# Reviewing a minibinder against the molybdopterin synthase catalytic subunit

A tryptophan on a β-strand is the landmark of this site on the Actinomycetes molybdopterin synthase catalytic subunit. Around it lie a second tryptophan, a histidine-bearing loop, charged helical residues and a tail of glycines and aliphatic residues.

Target sequence: MITISAVSGEPLDVTEHLRAVASPSAGATALFVGTVRDNDPDAAGRVVLLEYSAHPDAERVLGEITASLDTDDVRLAVSHRVGDLAVGDVAIVCAVSSVHRAAAYEVNRELVERVKAELPVWKKQVESDGASAWIGLGGLA

Starting binder, 82 residues: EEFDYDLSDDELKEIVEKTIEAAKKGEKYYILGKGFMMDIEDGELVLFAAFYDKEKLIKFYKKLKKIVKKNYGKKLKLVLPQ

Folding the sequences together gives this model.
């Protein structure tokens, strides 16, 4: 069951996602929380901001990813943030519950990997000196 | 629906011109299709791509890069998701 599948310009609520997948029949919940860090190895200085841009199709694509992983055995909640994020802000929340931990972990891992590979969002890193660069810039490697 | 990688030279030129026009109007991005959009930044064109077939994207990007250089005297950058 898909309980949340959203691309949001508003701060993400981790606890809301845990509640959304809670069930008396679910003995396990797996959670992934991606946050903005200030020490990216590709940065010359400290990161102070990430700017997430999204294709207009991003929420529909997220729905397709979650639909492809949805079964009667799991509850899914996922959101991705867009716009300007400060260091420590939550960029992504993925929560998956199931009867047993094996399914919860496996589906959550796949959800995170699919979102990172397929969701049409791109991030620009802004550093303390005002320099900025797209993450993922370059040729096809 | 999948992105159409088999655009003609005239269609590619139209995409570039529409991107430049959108930027002049202060619009952020020109939408090319599912998972693809373009912008102009510091006088250079930027292609944003997701949901790609790697082999088809390479061919499309190389063709577009040649047109951008030949007809508009600009560079084309590619940005992929993390």
């Amino acid at each position: 069951m898909i309980t949340i599948s959203a691309v949001s310009g508003e701060p993400l609520d981790v606890t809301e996602h845990l509640r959304a997948v809670a069930s008396p029949s679910a003995g396990a919940t797996a959670l992934f929380v991606g946050t903005v860090r200030d020490n990216d190895p590709d940065a010359a200085g400290r990161v102070v901001l990430l700017e997430y841009s999204a294709h207009p199709d991003a929420e529909r694509v997220l729905g397709e990813i979650t639909a492809s992983l949805d079964t009667d055995d799991v509850r899914l909640a996922v959101s991705h943030r867009v716009g300007d994020l400060a260091v420590g802000d939550v960029a992504i929340v993925c929560a998956v519950s199931s009867v047993h931990r094996a399914a919860a972990y496996e589906v959550n891992r796949e959800l995170v990997e699919r979102v990172k590979a397929e969701l049409p969002v791109w991030k620009k890193q802004v550093e303390s000196d005002g320099a900025s660069a797209w993450i993922g810039l370059g040729g096809l490697a | 629906e999948e992105f159409d990688y088999d655009l003609s030279d005239d269609e590619l030129k139209e995409i570039v011109e529409k991107t430049i026009e959108a930027a002049k109007k202060g619009e952020k991005y020109y939408i090319l299709g599912k998972g693809f959009m373009m912008d102009i930044e510091d006088g250079e064109l930027v292609l944003f791509a997701a949901f790609y077939d790697k082999e088809k994207l390479i061919k499309f990007y190389k063709k577009l890069k040649k047109i951008v250089k030949k007809n508009y005297g600009k560079k084309l950058k590619l940005v992929l998701p993390q």

Every structure and binding outcome here comes from computation, and none is measured.

The landmark is target W122, against which binder M37, F48, V79 and P81 initially rest. Each mutant is built on the running best and compared with it, and all replacements are in the binder.

## 1. Y29->F and G35->R

Binder Y29, in a loop, lies against target S53 and hydrogen-bonds to it. Binder G35, in strand 2, makes a backbone hydrogen bond to target H55. The pair is worth a look, because it severely impairs predicted binding.

The mutant has no reliable bound structure, so contacts cannot explain the loss or assign it to either replacement. The starting design remains the running best.

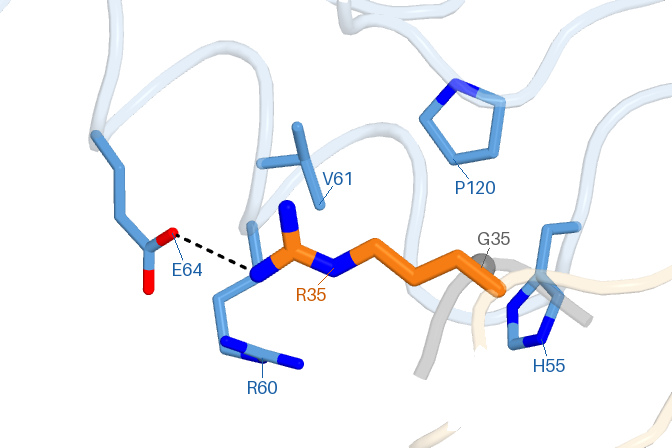
G35->R, with the old side chain gray, the new one orange, and target H55, R60, V61, E64 and P120 blue. Dashes in these pictures mark polar contacts in a single prediction; the description keeps to bonds found in a majority of the models.

## 2. V79->L and Q82->D

Binder V79, in strand 4, sits against target W122 and W134, while the binder's terminal Q82 only grazes target K116, K123 and I135. In the modelled complex, this is a strongly affinity-reducing change.

The binder's placement becomes uncertain. Leucine may fit the tryptophans less well than compact valine, though the aspartate could also contribute. Neither is kept.

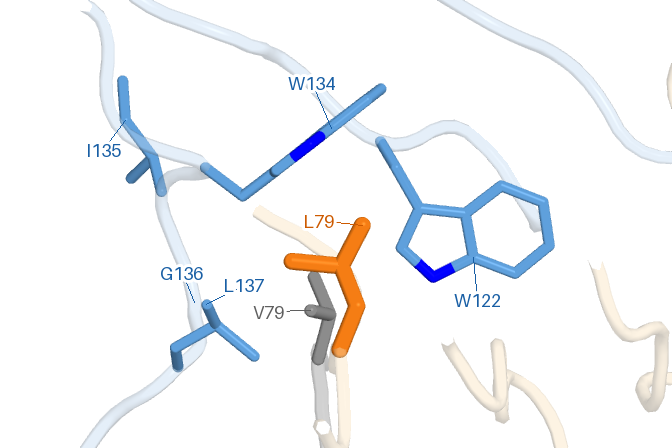
V79->L beside target W122, W134, I135, G136 and L137.

## 3. G33->K

The binder's loop residue G33 hydrogen-bonds through its backbone to target H55. With lysine here, predicted binding is far down against the running best.

No dependable complex emerges, and this replacement alone is responsible. The loop may be unable to carry a long, charged side chain while presenting its backbone to the histidine. Glycine stays.

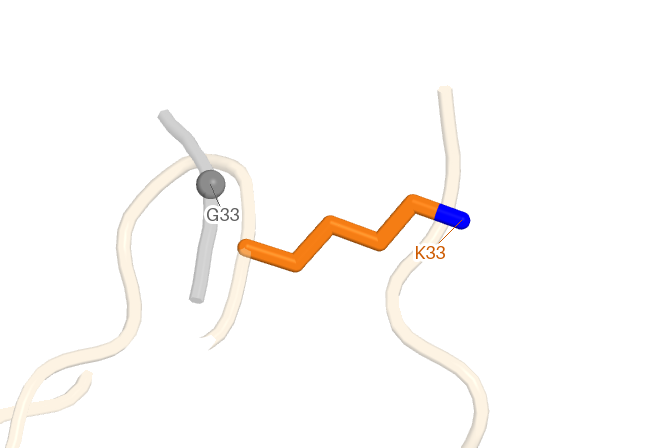
G33->K, with no target residue near enough to be drawn.

## 4. K34->W and Q82->D

Binder K34, in the same loop, forms a salt bridge with target E64 but sits near the like charge of target R60. Binder Q82 has only glancing contacts. This mutant merits attention because it weakens predicted binding.

Its bound geometry is unresolved. Tryptophan cannot keep the salt bridge and may be too bulky for this polar patch, but its effect is inseparable from the aspartate's. Both are dropped.

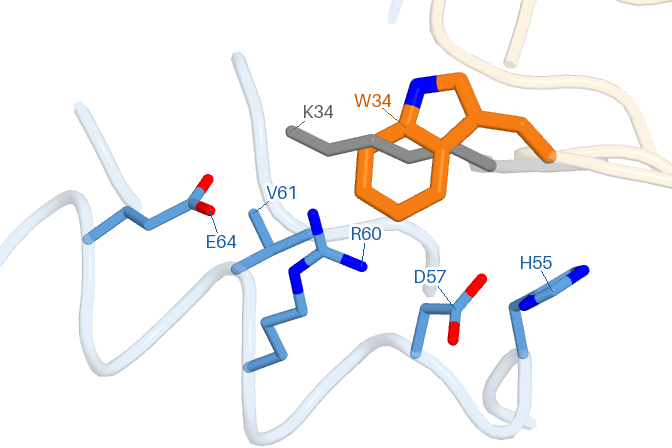
K34->W among target H55, D57, R60, V61 and E64.

## 5. F51->W and K54->I

Binder F51 reaches from a loop to target V61, E118 and P120, whereas binder K54, in helix 2, has no lasting target contact. The computed result is a large reduction in affinity.

No trustworthy arrangement is found. The larger ring may crowd the target, or isoleucine may disturb the binder's helix. The running best is unchanged.

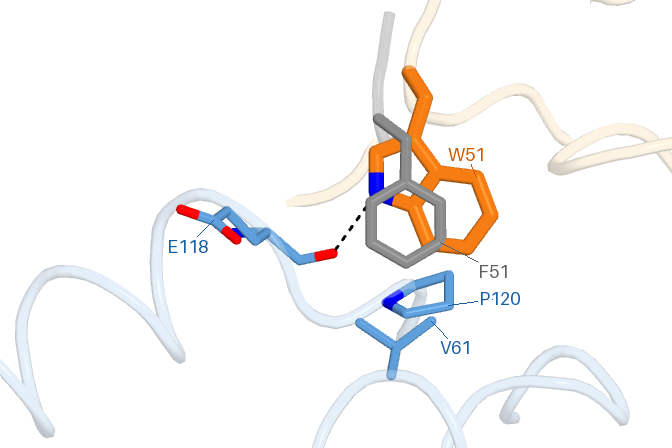
F51->W near target V61, E118 and P120.

## 6. F48->Y and L80->K

Binder F48, in strand 3, contacts target W122 and W134. The binder's loop residue L80 pairs backbones with target G136 and leans on target L140. With both replaced, predicted binding falls far below the running best.

The complex is too uncertain to inspect. Both replacements put polar groups into hydrophobic contacts, a plausible cost at either position, and neither carries forward.

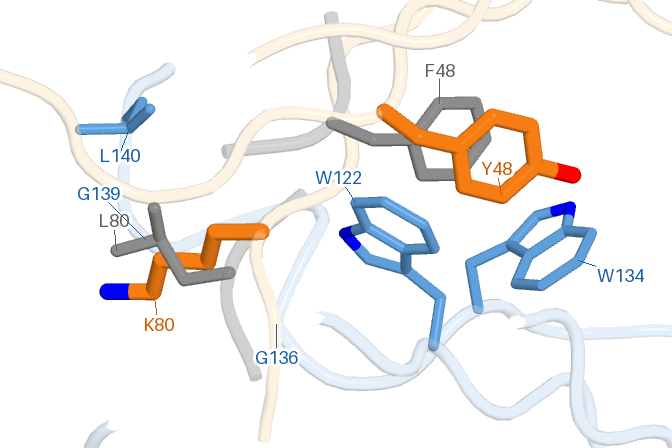
L80->K and F48->Y with target W122, W134, G136, G139 and L140.

## 7. K34->S and D39->M

Binder K34 lies near both the attractive E64 and the repulsive R60 of the target. Binder D39, in strand 2, has no consistent partner. The pair deserves a look, because it improves predicted binding.

Binder S34 brushes target H55, D57 and R60, and binder M39 just reaches target W134. Such light contacts explain little, although relief of repulsion or a less polar neighbor for the tryptophan could help. Both enter the running best.

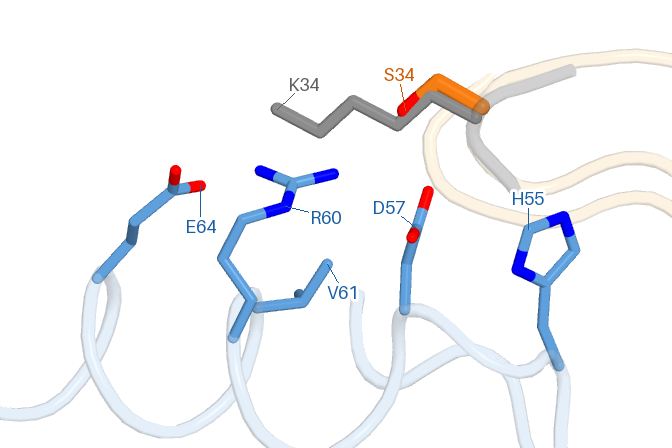
K34->S with target H55, D57, R60, V61 and E64.

## 8. K77->W and Q82->Y

Binder K77, in strand 4, lies along target L137, and binder Q82 now rests on target K123. For the modelled complex, this mutant is affinity-reducing.

Binder W77 keeps the leucine contact and Y82 spans target K116 and K123, but binder F51 loses target E118. The added bulk may shift the binder unfavorably. Neither replacement is retained.

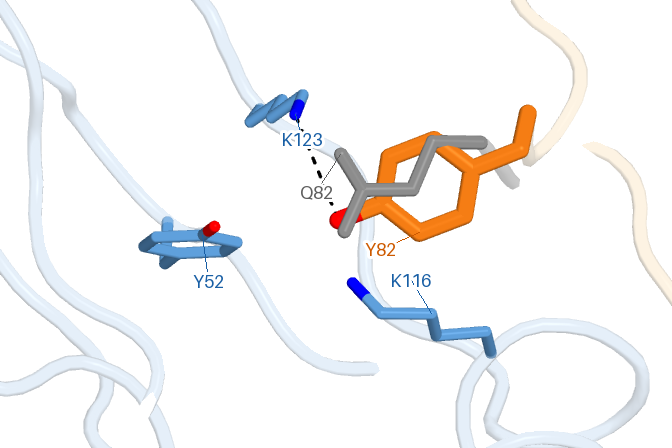
Q82->Y near target Y52, K116 and K123.

## 9. G35->N and V79->W

Binder G35 offers its backbone to target H55, and binder V79 touches target W122 and W134. With these replacements, predicted binding is down against the running best.

Binder N35 only skims the histidine, and W79 contacts target W134 and I135, leaving W122. Binder F51 loses target P120, binder K77 loses target L137, and binder L78 loses its backbone bond to target G138. New links, a salt bridge from binder K28 to target E51 and a hydrogen bond from binder S34 to target D57, apparently cannot compensate. The large indole may displace the target's tail. The mutant is set aside.

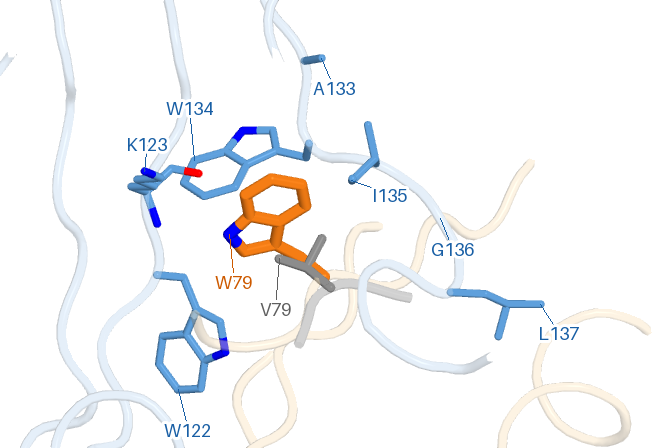
V79->W amid target W122, W134, I135 and L137.

## 10. G33->S and F36->M

Binder G33 and F36, the latter in strand 2, both make backbone hydrogen bonds to target H55. The pair is of interest because it leaves predicted binding about the same.

Binder S33 keeps its bond, while M36 retains only a faint contact. Binder S34 gains a hydrogen bond to target D57 and binder M39 settles against target W134, so gains may offset the loss. Position 33 seems to tolerate a small side chain, but the running best stays as it is.

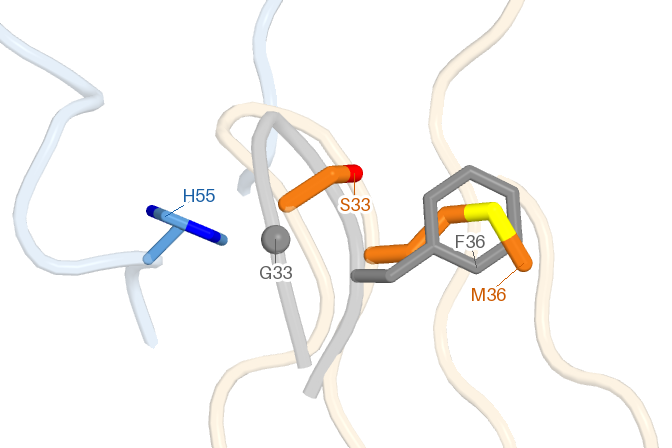
G33->S and F36->M around target H55.

## 11. Y29->F and K77->F

Binder Y29 touches and hydrogen-bonds to target S53, and binder K77 contacts target L137. Together, the replacements are predicted to enhance affinity.

Each phenylalanine keeps its predecessor's partner, though the hydrogen bond goes. Binder I31, M39 and V79 gain packing against target H55, W134 and L137, respectively. A phenyl ring plausibly suits the leucine better than lysine does, with less bulk than tryptophan, but neither replacement is tested alone. Both carry forward.

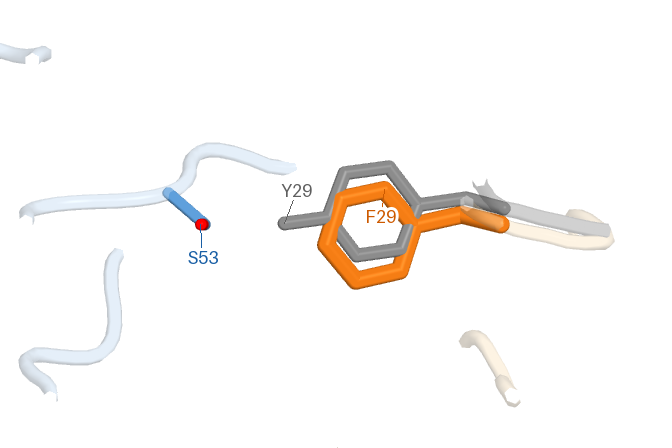
Y29->F next to target S53.

## 12. F48->V and V79->L

Binder F48 and V79 share target W122 and W134, with the valine now also reaching target L137. After replacement, computed binding is far down against the running best.

No credible bound structure remains. Valine removes an aromatic surface that the longer leucine probably cannot restore. Both mutants containing V79->L fare very poorly, which casts suspicion on it without isolating it. The pair is discarded.

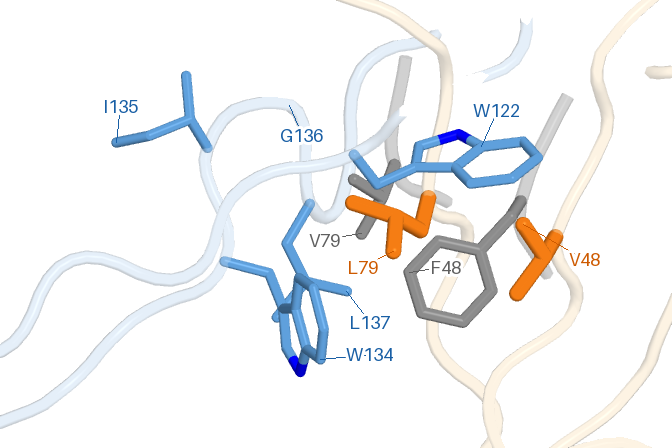
V79->L and F48->V facing target W122, W134 and L137.

## 13. P81->F and Q82->K

In the binder's terminal loop, P81 sits on target W122, and Q82 on target I135 and G136. This mutant is instructive because it greatly impairs predicted binding.

Binder F81 moves to the target stretch from K116 to P120, and binder K82 forms a salt bridge with target D42 while touching I135. The backbone of binder G35 gains a bond to target D57, but binder G33 and A49 lose theirs to target H55 and W122. The new contacts seem to pull the binder out of register, and neither replacement is kept.

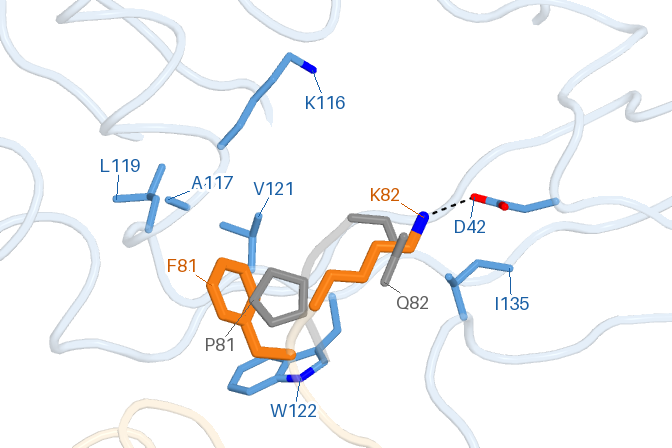
P81->F and Q82->K with target D42, K116, A117, L119, W122 and I135.

## 14. G35->R and F51->G

Binder G35 now only grazes target H55, P120 and W122, and binder F51 rests on target E118. In the modelled complex, the change is affinity-enhancing.

Binder R35 lies across target V61 and forms a salt bridge with target E64, while binder G51 pairs backbones with target A117. Binder S34 gains packing with target D57, and binder V79 loses target L137. Arginine is also present in the first mutant, which fares far worse with F51 in place, so removing the ring may give it room. Both replacements join the running best.

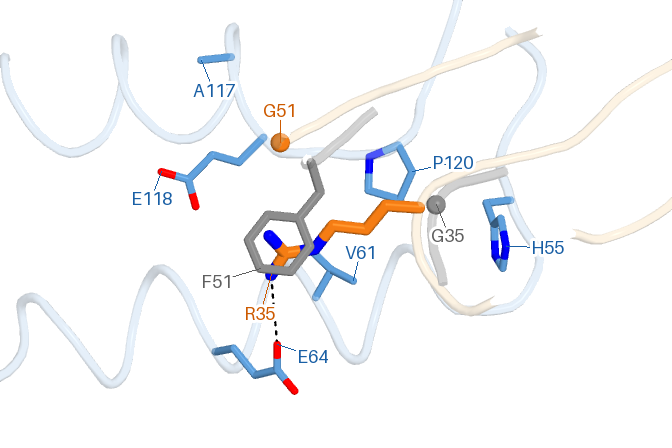
G35->R and F51->G with target V61, E64, A117, E118 and P120.

## 15. F29->Q and Q82->Y

Binder F29 covers target S53, and binder Q82 contacts target I135 and G136. With this pair, expected binding is down against the running best.

Binder Q29 finds no stable partner, and Y82 touches the target only lightly. The lost packing probably outweighs new contacts from binder E41 to target W134 and from binder V79 to target L137. The running best stands.

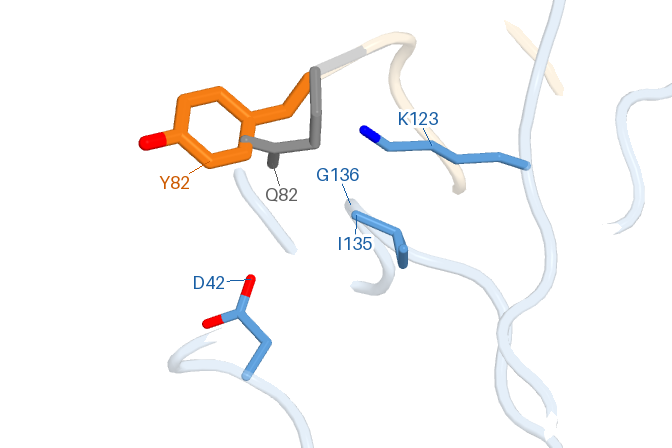
Q82->Y near target D42, K123, I135 and G136.

## 16. I31->Y

Binder I31, in strand 1, lies against target H55 and P56. The replacement is worth a look, because it improves predicted binding.

Tyrosine keeps both partners. Binder S34 gains hydrogen bonds to target D57 and R60, and binder R35 adds a salt bridge to target E118. The gain belongs to this single replacement, perhaps because a flat ring against histidine and proline seats the neighboring binder loop better. It is kept.

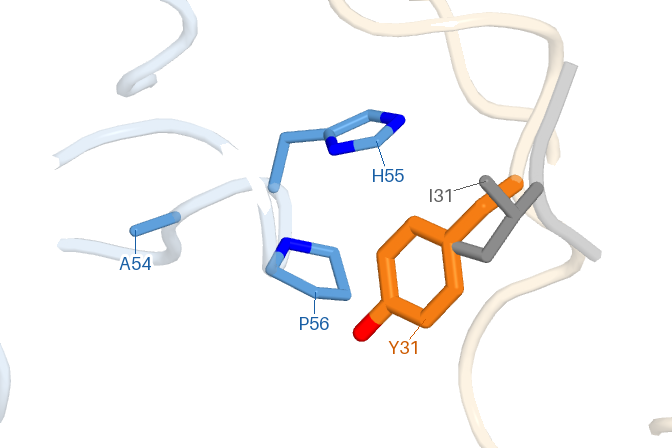
I31->Y against target A54, H55 and P56.

## What this target wants from a binder

The best design overall combines Y29->F, I31->Y, K34->S, G35->R, D39->M, F51->G and K77->F. It is predicted to bind far better than the start, with a confidently modelled interface.

Final sequence: EEFDYDLSDDELKEIVEKTIEAAKKGEKFYYLGSRFMMMIEDGELVLFAAGYDKEKLIKFYKKLKKIVKKNYGKKLFLVLPQ

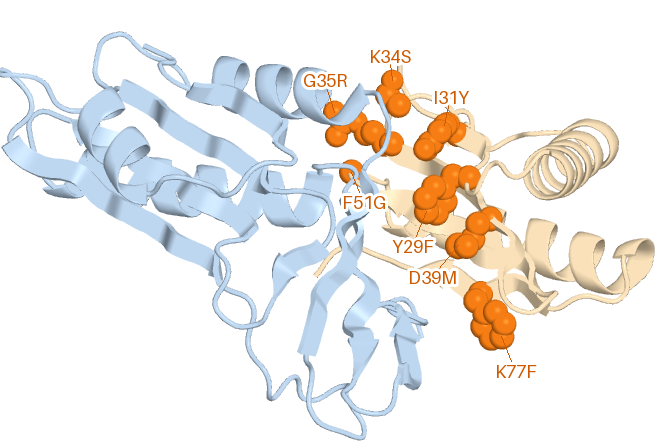
The whole final complex, with the target pale blue, the binder pale orange and side chains that differ from the start as orange spheres.

The predictions favor a closely fitted hydrophobic cover for target W122 and W134, supplied by binder M37, M39, F48, A50, V79 and P81. At its edge, binder E41 pairs with target K124. Along the target's tail, they favor nonpolar partners: binder F77 for target L137, and binder L57, I58, L78 and L80 for target L140. Backbone bonds from binder G33, A49, L78 and L80 to target H55, W122, G138 and G136, respectively, appear to set the register.

Near the target's histidine loop and helices, the favored binder has aromatic rings at 29 and 31, a very small residue at 33 and a small polar one at 34. Arginine at 35 reaches target E64 and E118, and is best carried together with glycine at 51.

The predictions disfavor lysine at binder position 33. On the weaker evidence of paired replacements, they also discourage enlarging binder positions 51 or 79, replacing F48 or P81, and putting a charge at 80. No mutant that replaces binder Q82 improves predicted binding.